Designing a minibinder against helix-destabilizing protein

The surface that this binder covered on helix-destabilizing protein ran from a tryptophan-bearing loop, across a stretch rich in lysine and arginine, to a cluster of aromatic side chains. Every structure here was computed, and every effect on binding was judged from a predicted interface rather than measured.

Target sequence: MAIMRSEIKSGGGGDWLGIKTGKIVNITDDSSKWSWADVYLNVEFEVEGSQYPRVMKIAGSFDREADGRIKDCTLLKRITFFLDALGEQGGVNQDGKWETEDGQPISNICDHLNKYCGVNLTIFIFKELSKNGQAYTRVHNKVLPVSAGSEKELESYIEFLRSKGFLKEAPEDMSKPANNVVMNGTDSENFDASGISVENL

Starting binder, 81 residues: MSEEERRRRRRYRIRVLRPSIPSVISRYRRKKKELEAAKASGASSEVIEDLEDYLDNLYEELKEQLFELDQLEKEDRRDQQ

Predicted complex (target, then binder):
Amino acid sequence: MAIMRSEIKSGGGGDWLGIKTGKIVNITDDSSKWSWADVYLNVEFEVEGSQYPRVMKIAGSFDREADGRIKDCTLLKRITFFLDALGEQGGVNQDGKWETEDGQPISNICDHLNKYCGVNLTIFIFKELSKNGQAYTRVHNKVLPVSAGSEKELESYIEFLRSKGFLKEAPEDMSKPANNVVMNGTDSENFDASGISVENL
Amino acid sequence: MSEEERRRRRRYRIRVLRPSIPSVISRYRRKKKELEAAKASGASSEVIEDLEDYLDNLYEELKEQLFELDQLEKEDRRDQQ
């Protein structure tokens, strides 16, 4: 069964805050908790200067053909970014099931991927301003191996998001959380108010 | 891969993305109405959190698709010059 990969390319260049080297320290699977997701992985990064792990969520639902085979989609792209950054040759097959390069089933994807603990990646960490004005920390899904070209590539992607108003960053001094604040990005009423149109892109 | 094959795959992906973006917007709006109804009916916090997490994901999917389309269209214009 064929291993699926997204053919999507990344852009280059730009300025921003929060491009860091993150070291993978743990990967967990929450797919049984969330009814909407076909894949829900939490990748924890240790980052120099941060007392707490920073978490990247790789989550989504596959888009499928009428016969049920997965097709190129956002979730597959997110998976592809991560697996390519790791040099992992396995992935999801046409049914959306995890397999090694040789086509052997992977029964526990977290056991398989946790062999990459200790690997450093180029990541973008930012404070996202929620609808309620609270800030919370996110690691963006676009991750790359550590190399000189990686930072420039990630800068270009972030510059695009900023130029289109899609990156709702909290100002640095507004990002200091209260002692008991729990961040979540759950209210998206502003999505409709943003008036995003295909034609404006 | 050959240059012609690469251009063909790029144009196919553009044709997929253009209808996908309105579809994601439509799904977002429907799921948003579900969230509002769940809140009005007093649904549990677990139900509310599940719907909110899905809506966050749809918003992120939209941003990723818009970025991809922008990049692919720039590449397509460049190759046609």

The binder's second helix made most of the contacts. Its Asp50 and Asp53 met the target's Trp34 to Trp36 loop, its Glu60 and Glu64 faced target arginines, and its Leu66 and Phe67 lay against the aromatic cluster. Each design was made from the current lead, the best so far, and compared with it.

1. With Glu64→Arg + Gln71→Asn, computed binding went down sharply. Binder Glu64 had formed a salt bridge with target Arg78, while Gln71 had no regular partner. The variant could not be placed reliably, so repulsion between the two arginines was only a plausible explanation.

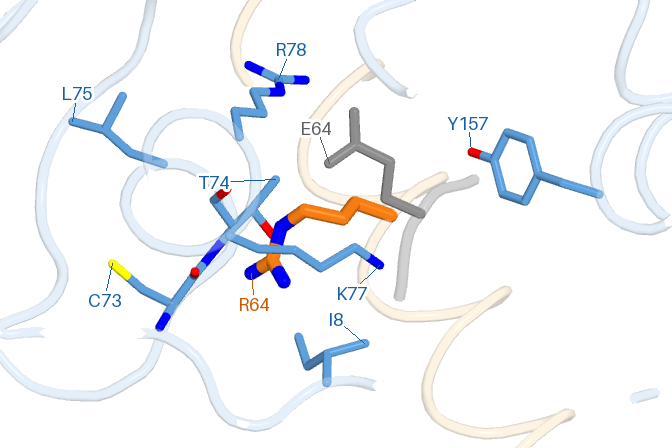
Glu64→Arg is overlaid on the earlier pose, with the old side chain gray, the new one orange, and target residues including Thr74, Lys77 and Arg78 blue. The close-ups each come from a single predicted structure, whose polar contacts are dashed; the description keeps to bonds found in a majority of the models.

2. Tyr54→Lys + Gln65→Asn gave a poorer predicted binder. The tyrosine had rested against target Trp36, and the glutamine had hydrogen-bonded to target Thr74. Losing the aromatic contact may have hurt, but the new pose was uncertain and the edits were not separated.

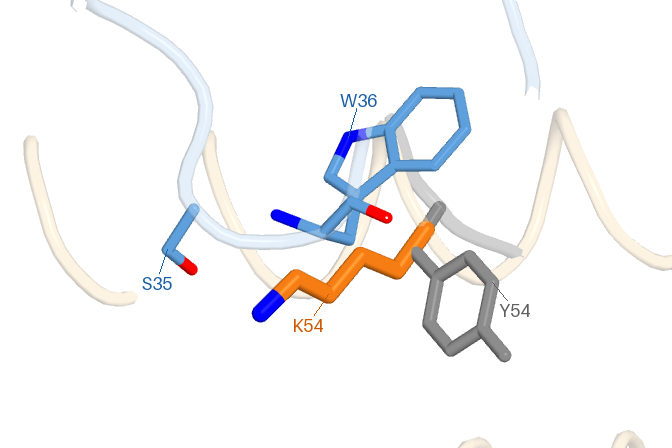
Tyr54→Lys is overlaid on the earlier pose beside target Ser35 and Trp36.

3. Arg9→Asn + Glu52→Asp + Glu60→Ile scored below the current lead. Of the three original residues, only Glu60 had a consistent partner, target Arg138, whose charge isoleucine could not balance. That was the likeliest cost, though no dependable pose emerged to support it.

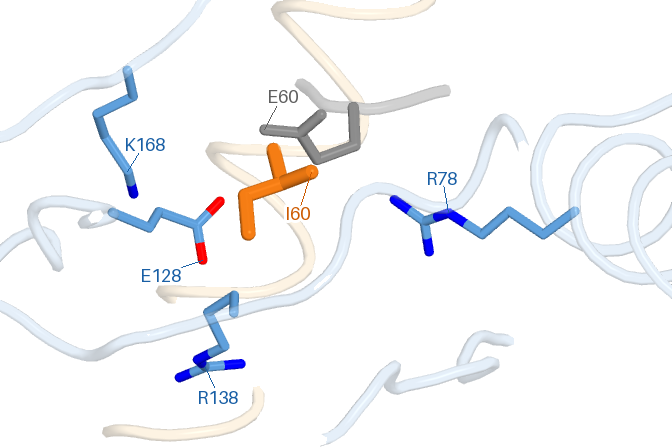
Glu60→Ile appears with target Arg78, Glu128, Arg138 and Lys168.

4. Tyr28→Met + Asp56→Ser left computed binding about level. Neither position had engaged the target steadily before. In a shifted pose, Met28 on the first helix reached target Leu201, while binder Arg13 lost its hydrogen bond to target Asp72. Gains and losses may have cancelled, and the starting design remained the current lead.

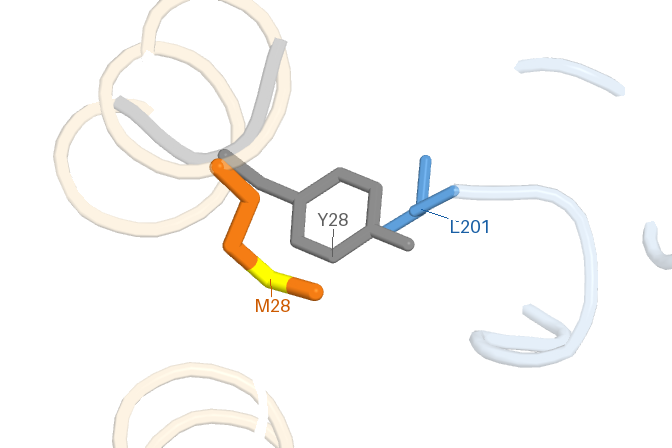
Tyr28→Met is shown near target Leu201, with the old binder overlaid on the new pose.

5. With Tyr28→His + Gln65→Asn + Phe67→Tyr, the modelled interaction got much stronger. Binder Tyr67 kept the ring contacts with target Tyr157 and Phe160 and added a hydrogen bond to Ser156. Asn65 preserved the bond to target Thr74, and His28 grazed target Ser188. As the pose moved, binder Asp56 paired with target Lys57, and binder Glu64 bonded to target Asn141. Adding a hydroxyl without sacrificing the ring plausibly helped, but no edit could be credited alone. All three were carried forward.

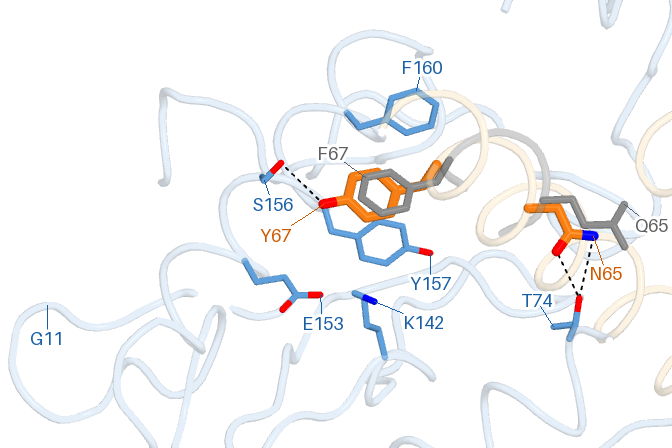
Phe67→Tyr + Gln65→Asn are drawn with target Thr74, Ser156, Tyr157 and Phe160.

6. His28→Pro + Glu64→Trp + Glu68→Tyr lowered computed binding. The glutamates had formed salt bridges with target Arg78 and Lys77, respectively. Trp64 instead leaned on target Thr74, Lys77 and Phe81, and Tyr68 only brushed that lysine. Aromatic bulk apparently failed to replace charge pairing, and proline may also have strained the first helix.

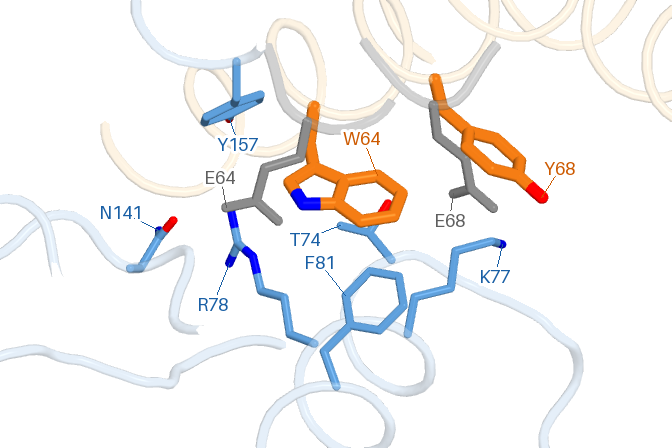
Glu64→Trp + Glu68→Tyr appear among target Thr74, Lys77, Arg78 and Phe81.

7. Ile25→Glu + Tyr54→Trp + Glu60→Asn made a far poorer predicted binder. Trp54 still met target Trp36, and Glu25 found no partner. The shorter, neutral Asn60 gave up the salt bridge to target Arg138, keeping only a glancing contact. As in design 3, the missing charge was a reasonable suspect, although the pose also changed.

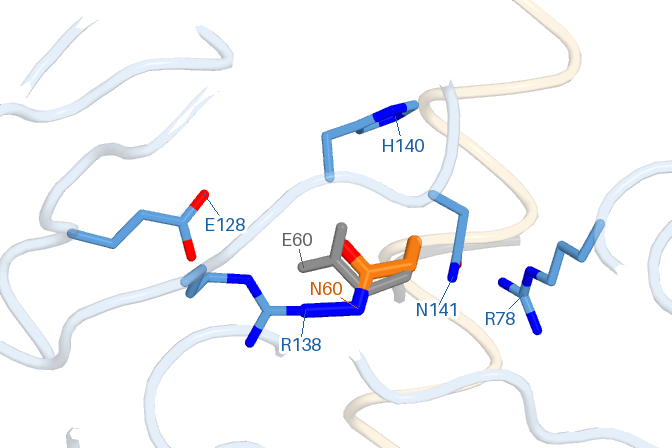
Glu60→Asn is shown with target Arg78, Glu128, Arg138 and Asn141.

8. After Leu66→Glu + Asp70→Val, the modelled interaction got much weaker. Leu66 had nestled against target Phe160 and Phe166. Glu66 kept the latter contact and bonded to the backbone of target Val198, while Val70 stayed beside target Phe160. Putting a carboxylate among hydrophobic groups was probably costly, and binder Asp56 also lost its salt bridges as the pose moved.

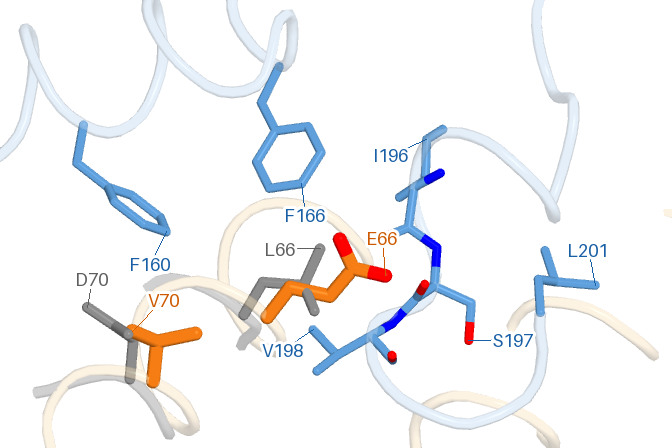
Leu66→Glu + Asp70→Val appear with target Phe160, Phe166, Ile196 and Val198.

9. Arg29→Lys + Glu60→Met scored far below the current lead. Binder position 29 had no lasting contact either way, whereas Met60 lost the bridge to target Arg138 and merely skimmed Arg78. This pointed more directly to a need for charge at position 60, even with the target's acidic Glu128 nearby.

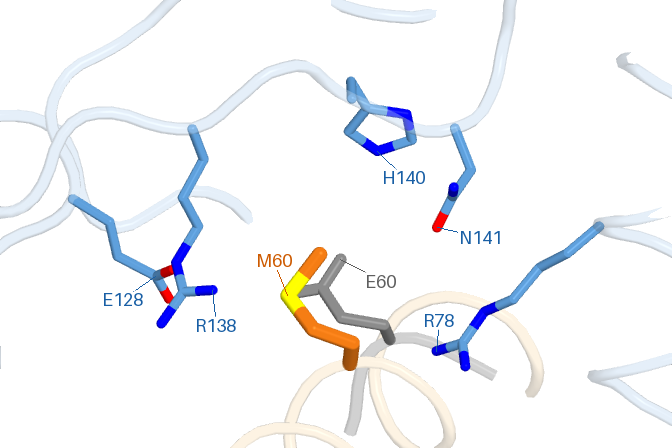
Glu60→Met is drawn beside target Arg78, Glu128 and Arg138.

10. With Asp50→Glu + Leu55→Val + Tyr59→Arg, computed binding fell steeply. Glu50 retained the hydrogen bonds to target Ser35, Val55 had no partner, and Arg59 added a bond to the backbone of target Ser188. These local contacts did not explain the fall. The altered pose may have, since it broke the bond between binder Glu64 and target Asn141.

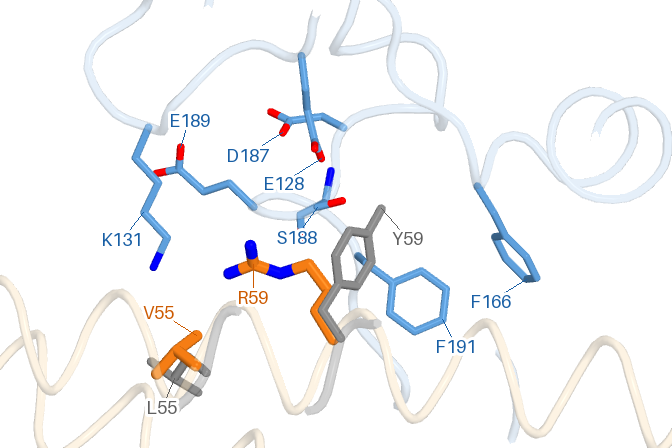
Tyr59→Arg + Leu55→Val are shown with target Phe166, Ser188 and Phe191.

11. Leu55→Ala + Glu61→Leu produced a much poorer predicted binder. Glu61 had lain against target Thr74, and Leu55 had made no consistent contact. The variant had no trustworthy placement, leaving the cause unresolved.

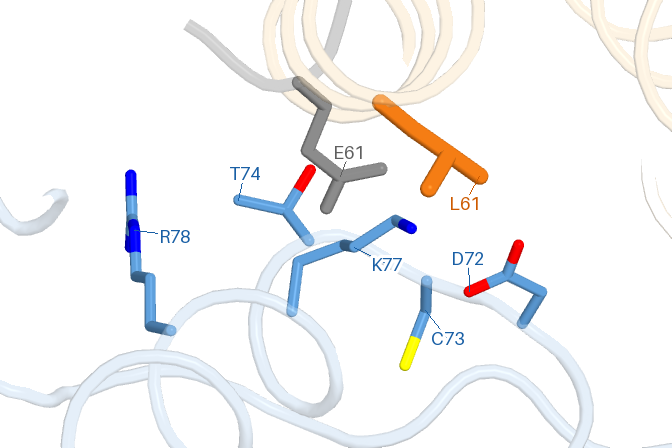
Glu61→Leu appears near target Thr74, Lys77 and Arg78.

12. With Tyr54→His + Lys63→Ala, computed binding went up. His54 kept a ring against target Trp36, and Ala63 still touched target Phe166, though no longer Leu161. The binder resettled, its Tyr59 bonding to the backbone of target Gly165 and its Glu60 to target Asn141, while its Asp56 lost bridges to target Lys57 and Arg138. A small, helix-friendly alanine may have allowed a closer fit, but its effect was not isolated. Both edits joined the current lead.

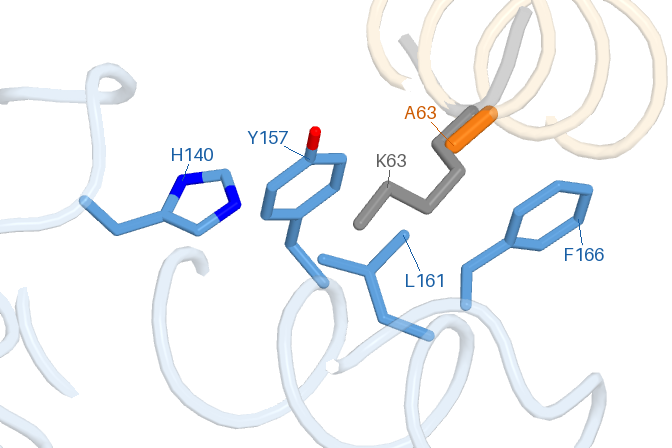
Lys63→Ala is drawn with target His140, Tyr157, Leu161 and Phe166.

13. Glu61→Ala + Glu64→Gln greatly weakened the modelled interaction. Ala61 maintained the contact with target Thr74, but Gln64 lost both the salt bridge to target Arg78 and the hydrogen bond to Asn141. With side-chain size at position 64 nearly unchanged, charge seemed the key difference, though both edits removed one.

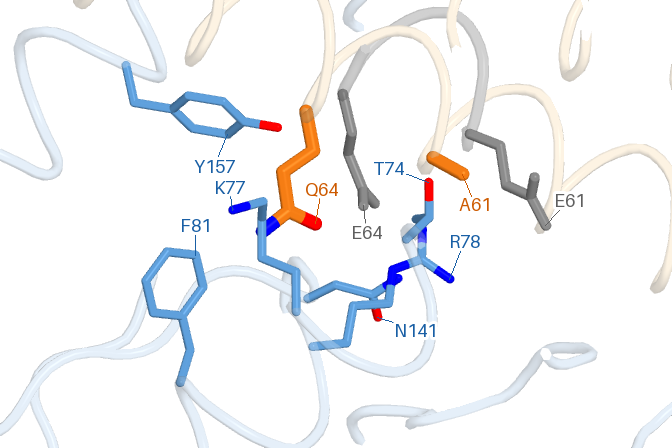
Glu64→Gln + Glu61→Ala appear with target Thr74, Lys77, Arg78 and Asn141.

14. Ile25→Leu + Leu66→Phe scored about even with the current lead and was not kept. Leu25 made fuller contact with target Phe191. Phe66 met target Phe166, Phe191 and Ile196 as leucine had, but missed Phe160. This patch seemed to accept either hydrophobic side chain.

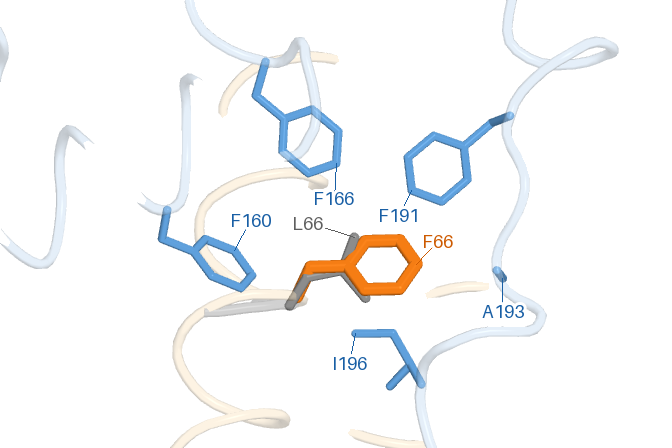
Leu66→Phe is shown among target Phe160, Phe166, Phe191 and Ile196.

15. Arg18→Lys + Asp53→Ser + Tyr59→Val gave a comparable predicted binder and was set aside. Ser53 held the hydrogen bond to target Trp36 but lost Tyr40 and Lys57. Val59 traded the bond to target Gly165 for contacts with Ser188 and Phe191, and binder position 18 stayed unengaged. New hydrogen bonds from the first helix, in a shifted pose, may have compensated.

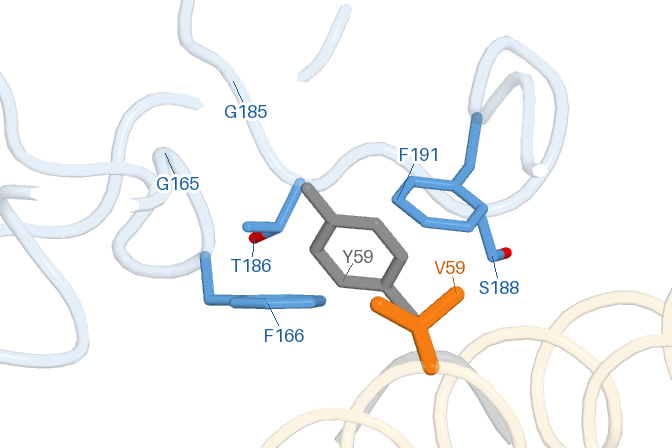
Tyr59→Val appears beside target Gly165, Phe166, Ser188 and Phe191.

16. After Arg13→Ala + His54→Arg + Tyr59→Arg, computed binding hardly moved, and the current lead stood. Ala13 dropped a salt bridge to target Asp72 but also a like-charge approach to Lys77. Arg54 still lay along target Trp36. Arg59 bonded to the backbone of target Phe166 while crowding the positive Lys168, so the trades perhaps balanced.

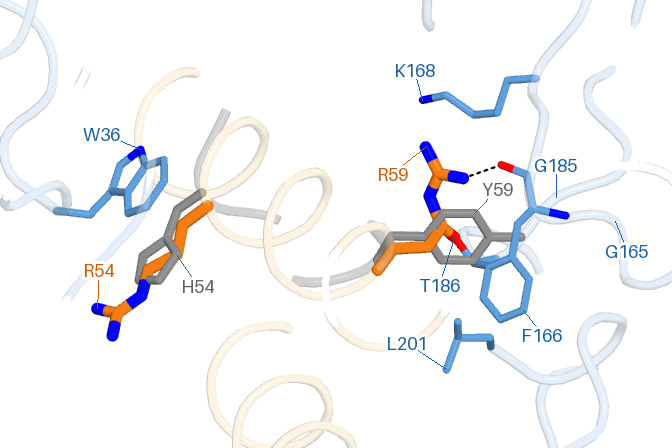
Tyr59→Arg + His54→Arg are drawn with target Trp36, Phe166 and Lys168.

17. Arg29→Lys + Glu64→Leu scored far below the current lead. Lys29 just grazed target Ser188. Leu64 exchanged the polar links to target Arg78 and Asn141 for contact with Lys77, Phe81 and Tyr157, and some hydrogen bonds to the tryptophan loop disappeared. Hydrophobic contact again seemed a poor substitute for the carboxylate.

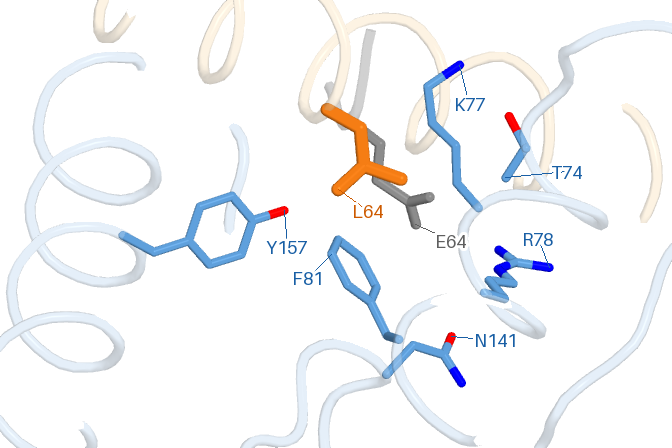
Glu64→Leu is shown with target Lys77, Arg78, Phe81, Asn141 and Tyr157.

The best predicted binder overall was design 12, which scored far above the start and carried Tyr28→His + Tyr54→His + Lys63→Ala + Gln65→Asn + Phe67→Tyr.

Final sequence: MSEEERRRRRRYRIRVLRPSIPSVISRHRRKKKELEAAKASGASSEVIEDLEDHLDNLYEELAENLYELDQLEKEDRRDQQ

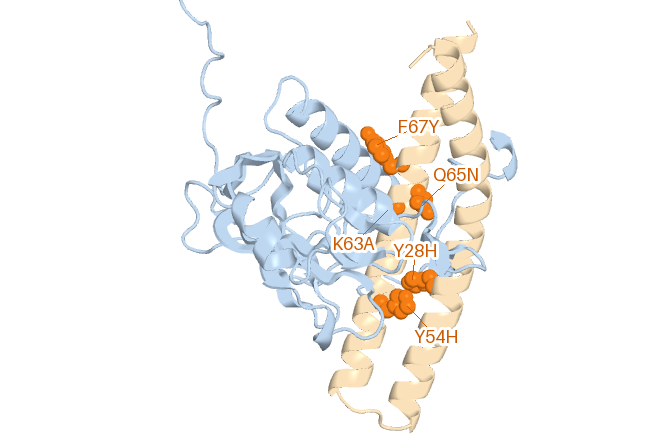
The final complex is shown with the target pale blue, the binder pale orange, and side chains that differ from the start as orange spheres.

So what did this target want? The predictions favored a helix presenting glutamates at binder positions 60 and 64 to target Arg138, Arg78 and Asn141. Every design that replaced either one fared worse, although each also carried other edits.

At the target's aromatic cluster, they favored leucine or phenylalanine at binder position 66 and a ring at 67. Binder Tyr67 and the small Ala63 each arrived in an improved design, but never alone, and the tyrosine's bond to target Ser156 did not persist in the final model.

At the tryptophan loop, binder Asp50 and Asp53 supplied hydrogen bonds and His54 covered target Trp36, though positions 53, 54 and 59 tolerated some alternatives. Above all, the predictions argued against putting a charge at binder position 66, and against giving up the central salt bridges for neutral or bulkier side chains.